The binder covers a surface of tRNA 2-thiouridine synthesizing protein C from Marinimicrobium where a helix lies beside several strands. The helix offers acidic side chains, small alanines and a phenylalanine, while the strands, including one at the end of the chain, add a mix of nonpolar and polar groups.

Target sequence: MSCRLLFVMRHAPYGSSTAREALDALLATAVFGQDVGVLFMNDGVFQLVRDQSPDTLPQKNLASSLQALPIYDVERLYVHTPSLTERGLVMSDLVMDNLIELDNRAVGRLFSEQDQLLSF

The starting design is an 85-residue minibinder that meets this surface mainly through its first helix, with further contacts from its first strand and nearby loops.

Starting sequence: MEFEGEFSPSSADAIARVLAIIVFLEEKGLEKGFRAELVDLTIAPDGKERIYTYKAFNKKGEELATVTLIMREKNGKIYFRYKEN

Folding the sequences together gives this model.
């Protein structure tokens, strides 16, 4: 029986390598056939926002990698909608359209269903 | 267990955390409710080897198991190996 892991992305793509480190760990986990989900909340929602900058920026590379997650069988993808609202964002601002929208109560239920929570 | 990939060495600690959890589940057979904690990290002087010691604890804080992961970097790739106790 596989372990249910949830990666919780809480940090913006700028200012540190935390978002890239989390993505690398997430991809490594998928190699071992674990049940992996990803939730974007708090400032982590900024990882999903379309970057208007030139394509040499590290954020653009991160967004491309995130869009490829289903190819690696990482299909449980979630976004905390109050985090979007508090930051003036709507779903159409995001580069991904395969995200399951969760309110506060749904996030609580999601957390209770996981065997391991990995916050970054 | 062995794992390799073209990952930045800066991601090694995050990858080790996940690999330790997998080793606890798959190699040590722990039930899903454990907490994994890094208790030691030894880094070689040249930075190309990192040795991680993780312990797993139950909800009462009792130690369940220990794993050692050895990371080596060679030719831009990182390699992890699990050391059996």
């Amino acid at each position: 029986m596989s372990c249910r892991l949830l990666f919780v992305m809480r940090h913006a793509p700028y200012g540190s390598s935390t978002a890239r480190e989390a993505l690398d760990a997430l991809l490594a986990t998928a190699v071992f056939g674990q049940d992996v989900g990803v939730l974007f909340m708090n400032d982590g929602v900024f990882q999903l926002v379309r970057d208007q900058s030139p394509d040499t920026l590290p954020q653009k590379n991160l967004a491309s990698s995130l869009q490829a997650l289903p190819i690696y069988d990482v299909e449980r993808l979630y976004v905390h909608t109050p985090s979007l609202t508090e930051r003036g964002l709507v779903m159409s601002d995001l580069v991904m359209d395969n995200l399951i929208e969760l309110d506060n109560r749904a996030v609580g239920r999601l957390f209770s269903e996981q065997d391991q929570l990995l916050s970054f | 267990m062995e794992f390799e990939g073209e990952f930045s060495p800066s991601s090694a600690d995050a990858i080790a955390r996940v690999l330790a959890i997998i080793v606890f589940l798959e190699e040590k057979g722990l039930e899903k409710g454990f907490r994994a904690e890094l208790v030691d990290l030894t880094i070689a002087p040249d930075g190309k080897e990192r040795i991680y010691t993780y312990k797993a604890f139950n909800k009462k804080g009792e130690e369940l198991a220990t794993v050692t992961l050895i990371m080596r970097e060679k030719n831009g790739k990182i390699y992890f190996r699990y050391k059996e106790n």

All structures and outcomes here are computed predictions, and none has been tested in the laboratory. Every change is made to the binder, and each variant is compared with the reference, meaning the best design up to that point.

## Variant 1: A14→G

What happens when A14→G removes a methyl group from the binder's first helix?

Predicted affinity decreases. Alanine rests against target E21, whereas glycine only grazes target A25 and F120, and binder I22 loses touch with target T29. Both the lost packing and glycine's tendency to loosen helices may contribute.

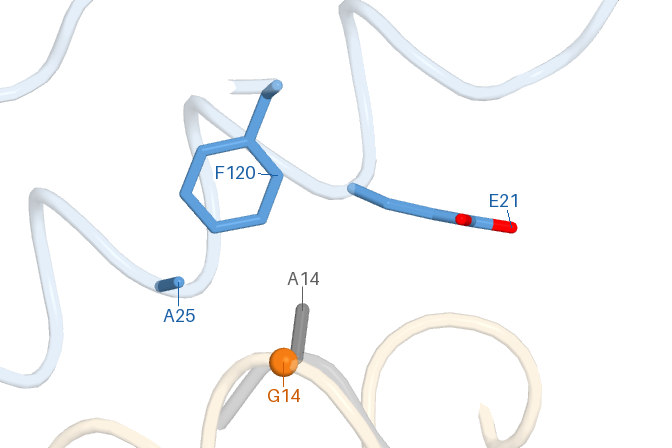
A14→G beside target E21, A25 and F120, with the old side chain in gray, the new one in orange and target residues in blue. Each close-up shows one of several predicted models, with close polar atoms joined by dashes; the description keeps to bonds found in a majority of the models.

## Variant 2: L19→W

How does a large aromatic side chain, L19→W, fare in the same helix?

It comes out behind in the prediction. Tryptophan meets target F32 just as leucine does, and binder F7 and R17 even gain contacts. The contacts do not explain the setback, though the bulky ring may fit awkwardly.

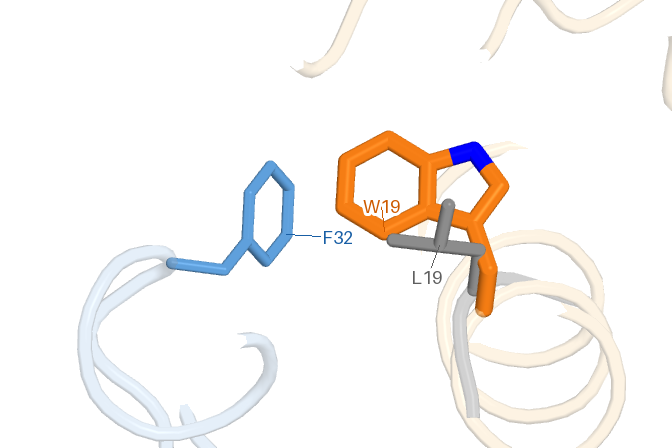
L19→W next to target F32.

## Variant 3: L19→E

And if that position takes a charge, with L19→E?

This variant is predicted to bind much more weakly. Glutamate still lies against target F32, and contacts gained elsewhere do not compensate. The likely cost is drawing a carboxylate away from water to face a nonpolar ring.

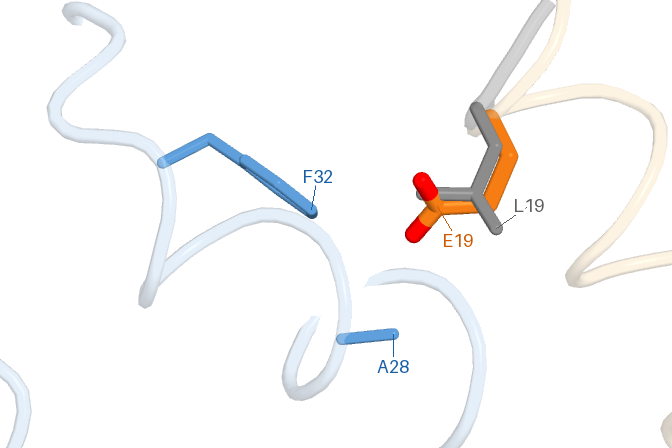
L19→E with target A28 and F32.

## Variant 4: S11→I

What does S11→I do near the beginning of the first helix?

It is expected to hurt badly. Serine nestles against target E21 and D24 and hydrogen bonds to D24. With isoleucine, the binder cannot be placed reliably, which suggests that this acidic spot suits a small hydroxyl better than a branched hydrocarbon.

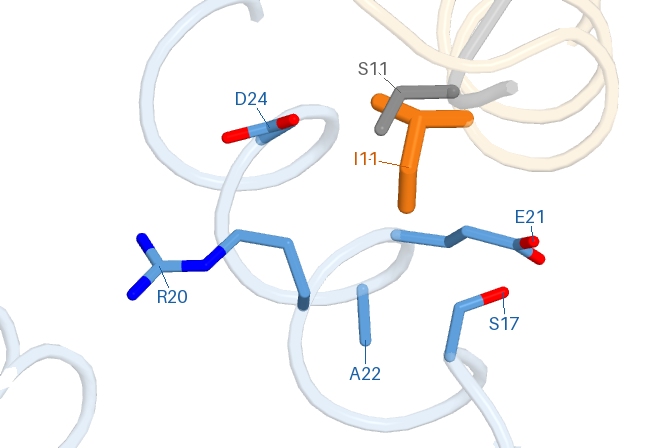
S11→I laid onto the reference's pose, near target R20, E21 and D24.

## Variant 5: V18→A

Does V18→A, in the middle of the first helix, help or hurt?

The change is predicted to be helpful, and this variant becomes the reference. Valine presses against target F7 and A25, while alanine only brushes these residues, T29 and L118. Around it, binder R17 gains a hydrogen bond to the backbone of target S119, binder I21 reaches target L118, and binder F34 settles against target Q116. The smaller side chain probably lets its neighbors sit closer.

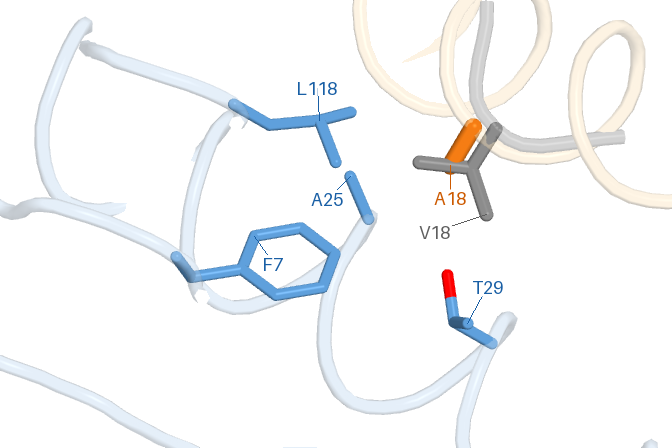
V18→A among target F7, A25, T29 and L118.

## Variant 6: F7→R

What follows from F7→R, in the binder loop before the first helix?

Predicted affinity decreases sharply. Phenylalanine lies across target D24 and A28. Arginine forms a salt bridge with D24 and touches target L27, but leaves A28. Binder R17 also loses its packing against target L118, and binder K32 its hydrogen bond to the backbone of target S2. The new charge pair apparently cannot replace the ring.

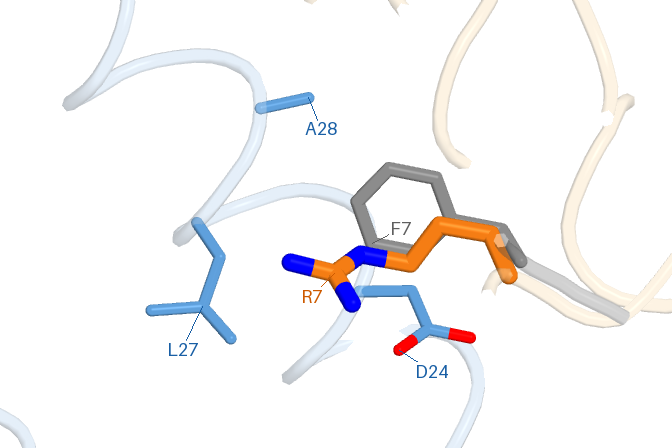
F7→R with target D24, L27 and A28.

## Variant 7: F7→M

How does the nonpolar change F7→M compare with the reference?

It is predicted to be harmful. Methionine touches target D24 and L27, but neither it nor binder I15 reaches target A28, and the bond from binder K32 to target S2 is lost. A flexible chain may fill this space less well than a flat ring.

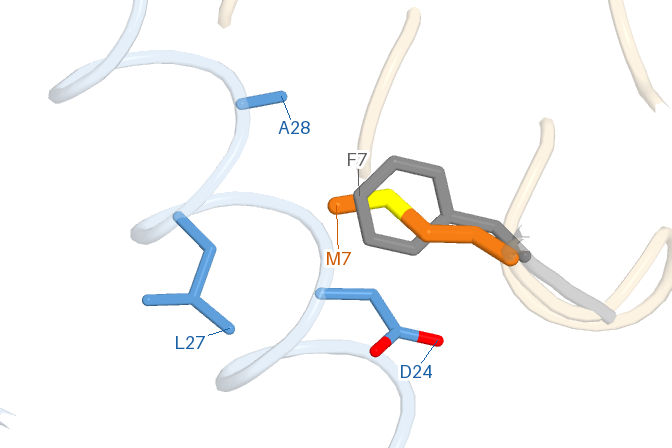
F7→M beside target D24, L27 and A28.

## Variant 8: F7→N

What about a short amide in that loop, F7→N?

The variant comes out far behind in the prediction. Asparagine hydrogen bonds to target D24 but gives up target A28, the binder shifts on the surface, and its K32 again loses the bond to target S2. Taken together, the replacements suggest that nonpolar bulk matters more here than pairing with the aspartate.

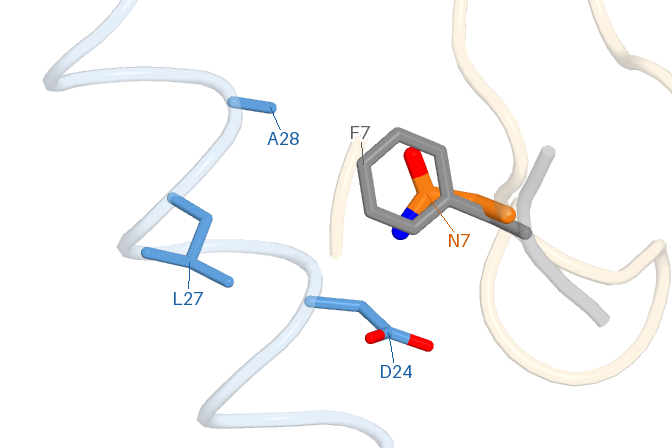
F7→N near target D24, L27 and A28.

## Variant 9: F34→Y

What is the effect of F34→Y, which adds a hydroxyl in the loop after the first helix?

Predicted affinity increases, so the reference now carries both V18→A and F34→Y. Either ring rests against target Q116, with a backbone hydrogen bond to the same residue. Binder A18 gains packing against target A25, and binder L25 against target M1 and S2. Meanwhile, binder E26 loses its hydrogen bond to target Q34, and binder K32 its polar links to target S2 and D115. A subtle reseating may be responsible, since the hydroxyl has no evident partner.

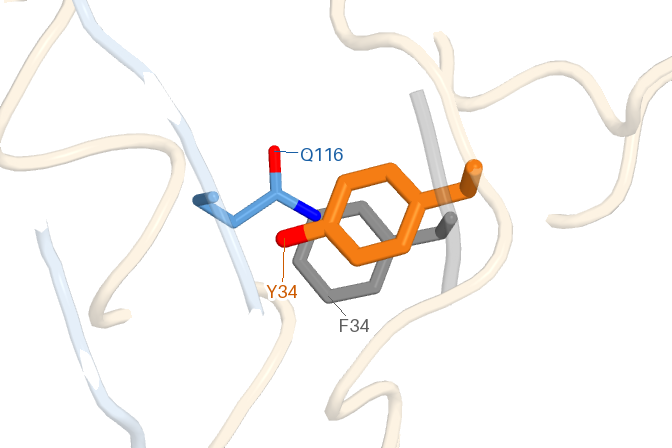
F34→Y alongside target Q116.

## Variant 10: S11→I

How does the helix change S11→I fare in this updated reference?

Once more, it is predicted to be very harmful. Serine's hydrogen bond to target D24 and contact with target E21 give way to an uncertain binding arrangement. The changes adopted elsewhere do not seem to relax the demands on this position.

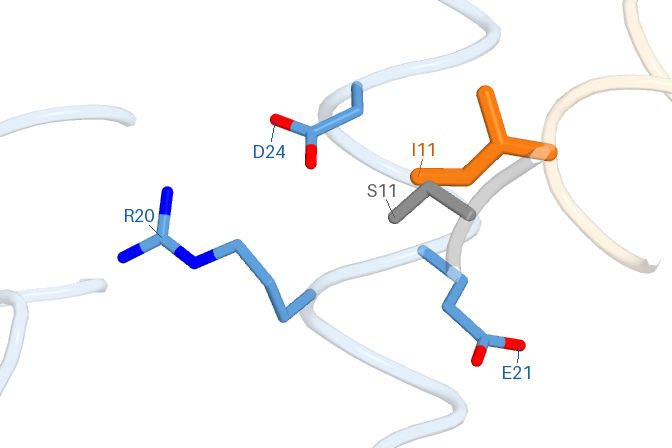
S11→I with target R20, E21 and D24.

## Variant 11: A18→V

What if A18→V restores the original helix residue while Y34 stays?

The reversal is expected to hurt. Valine touches target F7 and A25, as alanine now does, so the contacts alone offer no explanation. The result does agree with the earlier inference that a smaller residue seats the helix better.

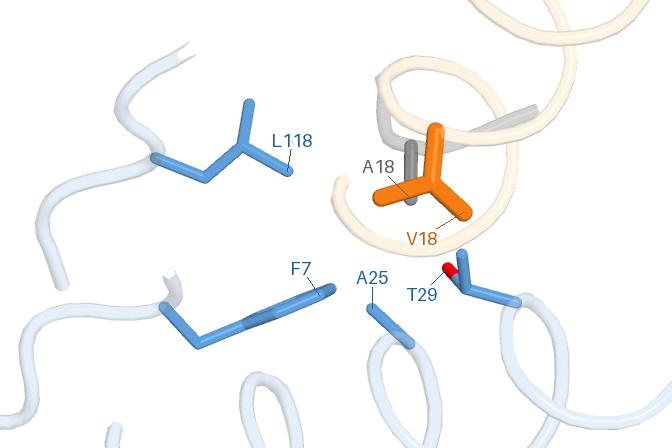
A18→V among target F7, A25, T29 and L118.

## Variant 12: F3→L

In the binder's first strand, what does F3→L do?

This variant is predicted to bind more weakly. Leucine keeps phenylalanine's partners, target A28 and F32. Binder F7 gains contact with target A28, while binder A18 loses target A25. An aromatic ring may complement target F32 better than the smaller leucine.

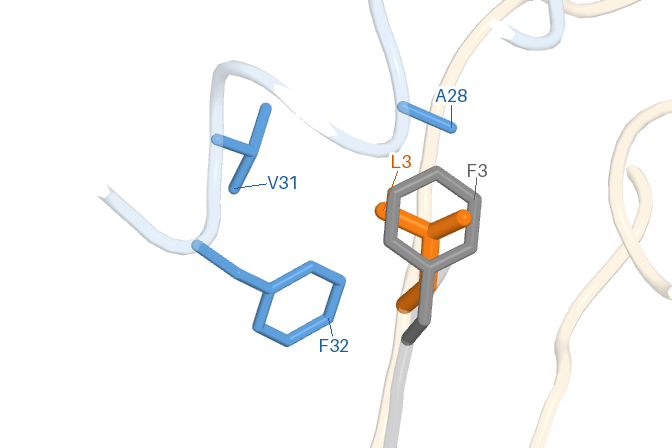
F3→L facing target A28, V31 and F32.

## Variant 13: E31→F

How does the design respond to E31→F, in the loop following the first helix?

The change is predicted to be harmless but brings no clear gain, so it is not kept. Glutamate touches target M1, and phenylalanine touches both M1 and target D115. Similar outcomes from such different side chains suggest that this position contributes little.

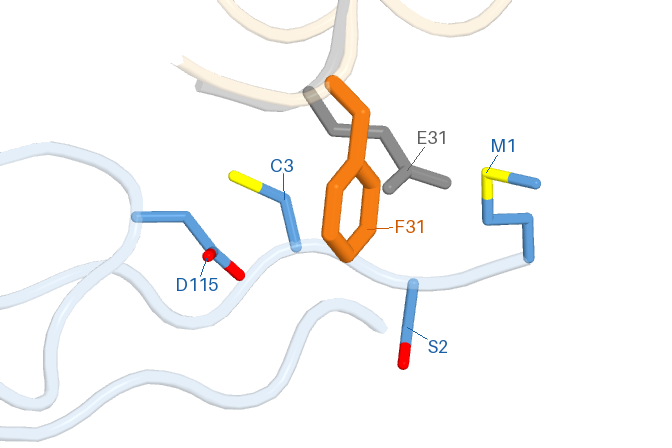
E31→F near target M1, S2, C3 and D115.

## Variant 14: I22→S

What happens when I22→S puts a small polar residue in the first helix?

Predicted affinity decreases greatly. Isoleucine spans target T29, F32 and Q34, whereas serine no longer reaches T29. Some contacts appear near the start of the binder, but the hydrogen bonds from binder R17 to target S119 and from binder Y34 to target Q116 disappear. Nonpolar bulk here probably helps align the wider interface.

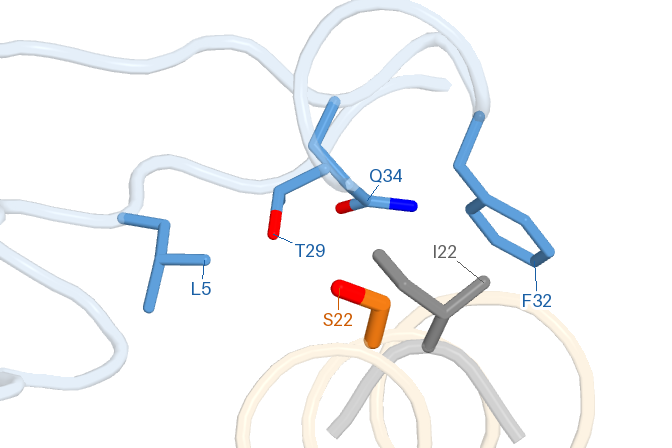
I22→S with target L5, T29, F32 and Q34.

## Variant 15: I22→V

And what of I22→V at the same position?

It comes out about level in the prediction, and the reference keeps isoleucine. Valine retains target T29, F32 and Q34, although binder I15 loses contact with target A25. A branched nonpolar side chain seems sufficient even when one carbon shorter.

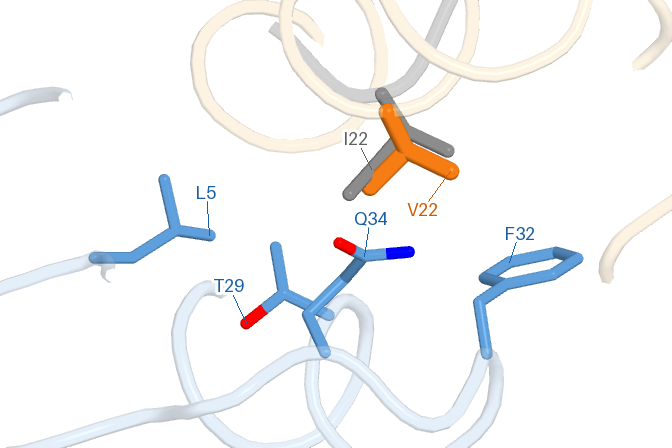
I22→V beside target L5, T29, F32 and Q34.

## Variant 16: I15→E

What does the acidic change I15→E do in the first helix?

It is expected to hurt severely. Isoleucine covers target D24, A25 and A28, and with glutamate the binder has no dependable placement. Repulsion from D24 and burial of a charge against the alanines are both plausible causes.

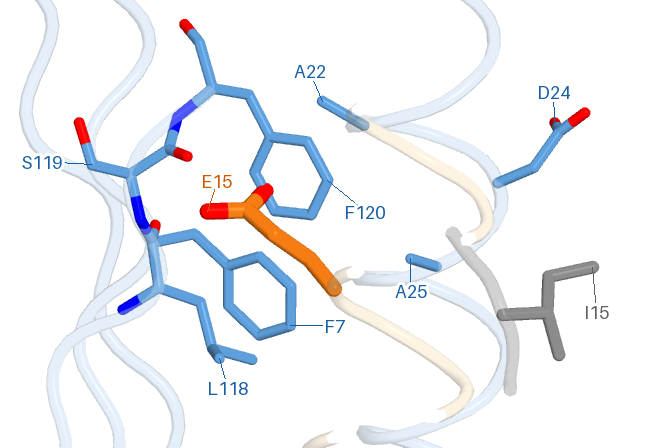
I15→E laid onto the reference's pose, with target residues including F7, D24, A25 and L118.

## Variant 17: S11→K

How does a positive charge early in the helix, S11→K, fare?

It falls far behind in the prediction. Lysine might seem a match for target E21 and D24, which serine contacts, yet no reliable binding arrangement emerges. Like isoleucine, it is larger than serine and lacks the hydroxyl, so crowding or loss of serine's hydrogen bond could be the cause.

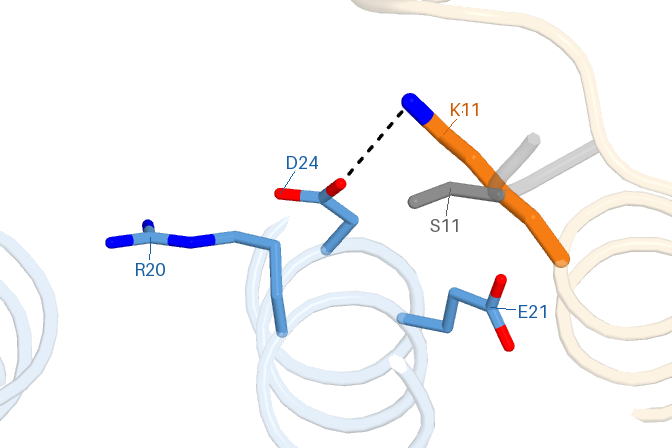
S11→K near target R20, E21 and D24.

## Variant 18: I21→H

Farther along the helix, what is the result of I21→H?

The variant is predicted to bind more weakly. Isoleucine lies against target L5, Q116 and L118 on the strands, and histidine misses L5. Binder A18 loses target A25, and binder L25 trades target M1 and S2 for D115. Despite other new contacts, the polar ring appears to suit this leucine-lined patch less well.

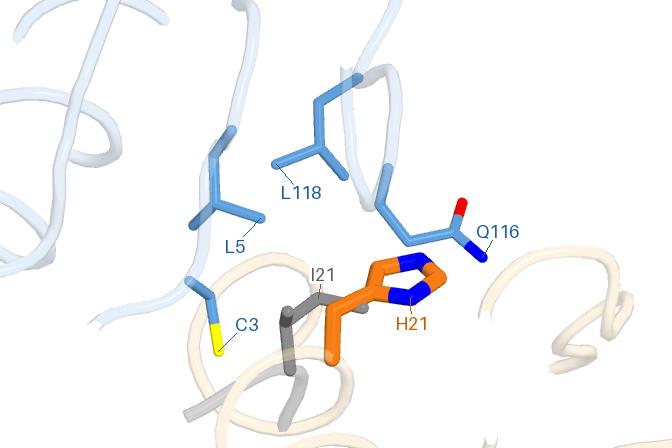
I21→H with target C3, L5, Q116 and L118.

## Variant 19: I21→E

How does I21→E compare with the reference?

This change is predicted to be harmful. Glutamate keeps target Q116 and L118 and adds a hydrogen bond to Q116, but it too misses target L5. Binder A18 again loses target A25, and binder L25 changes partners. The added bond seems not to repay the lost nonpolar packing.

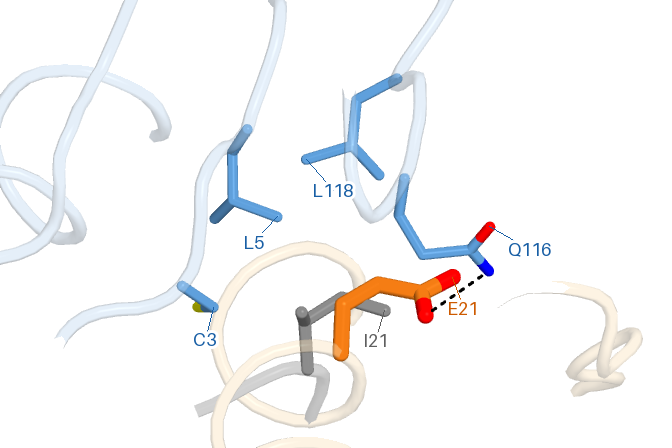
I21→E beside target C3, L5, Q116 and L118.

## The resulting design

The best design overall carries V18→A and F34→Y. It comes out far ahead of the starting design in the prediction, and its interface is modelled with confidence.

Final sequence: MEFEGEFSPSSADAIARALAIIVFLEEKGLEKGYRAELVDLTIAPDGKERIYTYKAFNKKGEELATVTLIMREKNGKIYFRYKEN

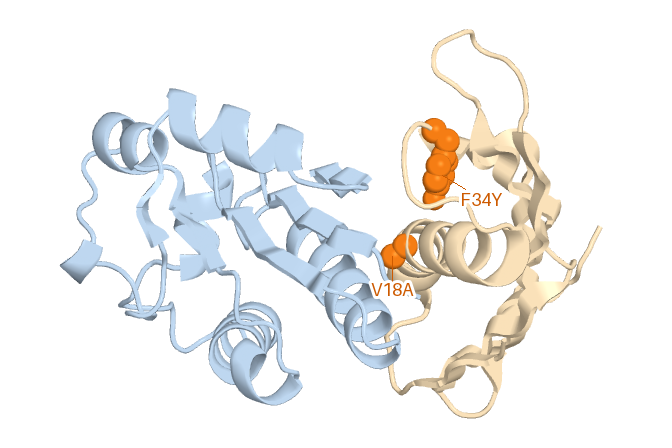
The whole final complex, with the target in pale blue, the binder in pale orange and the side chains changed by V18→A and F34→Y as orange spheres.

## What this target wants

The predictions favor a binder helix with a mostly nonpolar face and carefully sized side chains. Against the target's helix, they favor serine at binder position 11 to hydrogen bond with target D24, isoleucine at 15, leucine at 19, and isoleucine or valine at 22. Alanine is preferred to valine at 18, where the target's helix and strands meet, and isoleucine at 21 reaches target L5 and L118.

Outside that helix, aromatic side chains are favored: phenylalanine at binder positions 3 and 7, and tyrosine at 34 beside target Q116. Position 31 appears tolerant.

The predictions argue against bulky residues at binder position 11, glycine at 14, tryptophan at 19, and polar or charged residues at 7, 15, 19, 21 and 22. At positions 7 and 21, they favor keeping nonpolar packing even when a replacement offers a new hydrogen bond or salt bridge.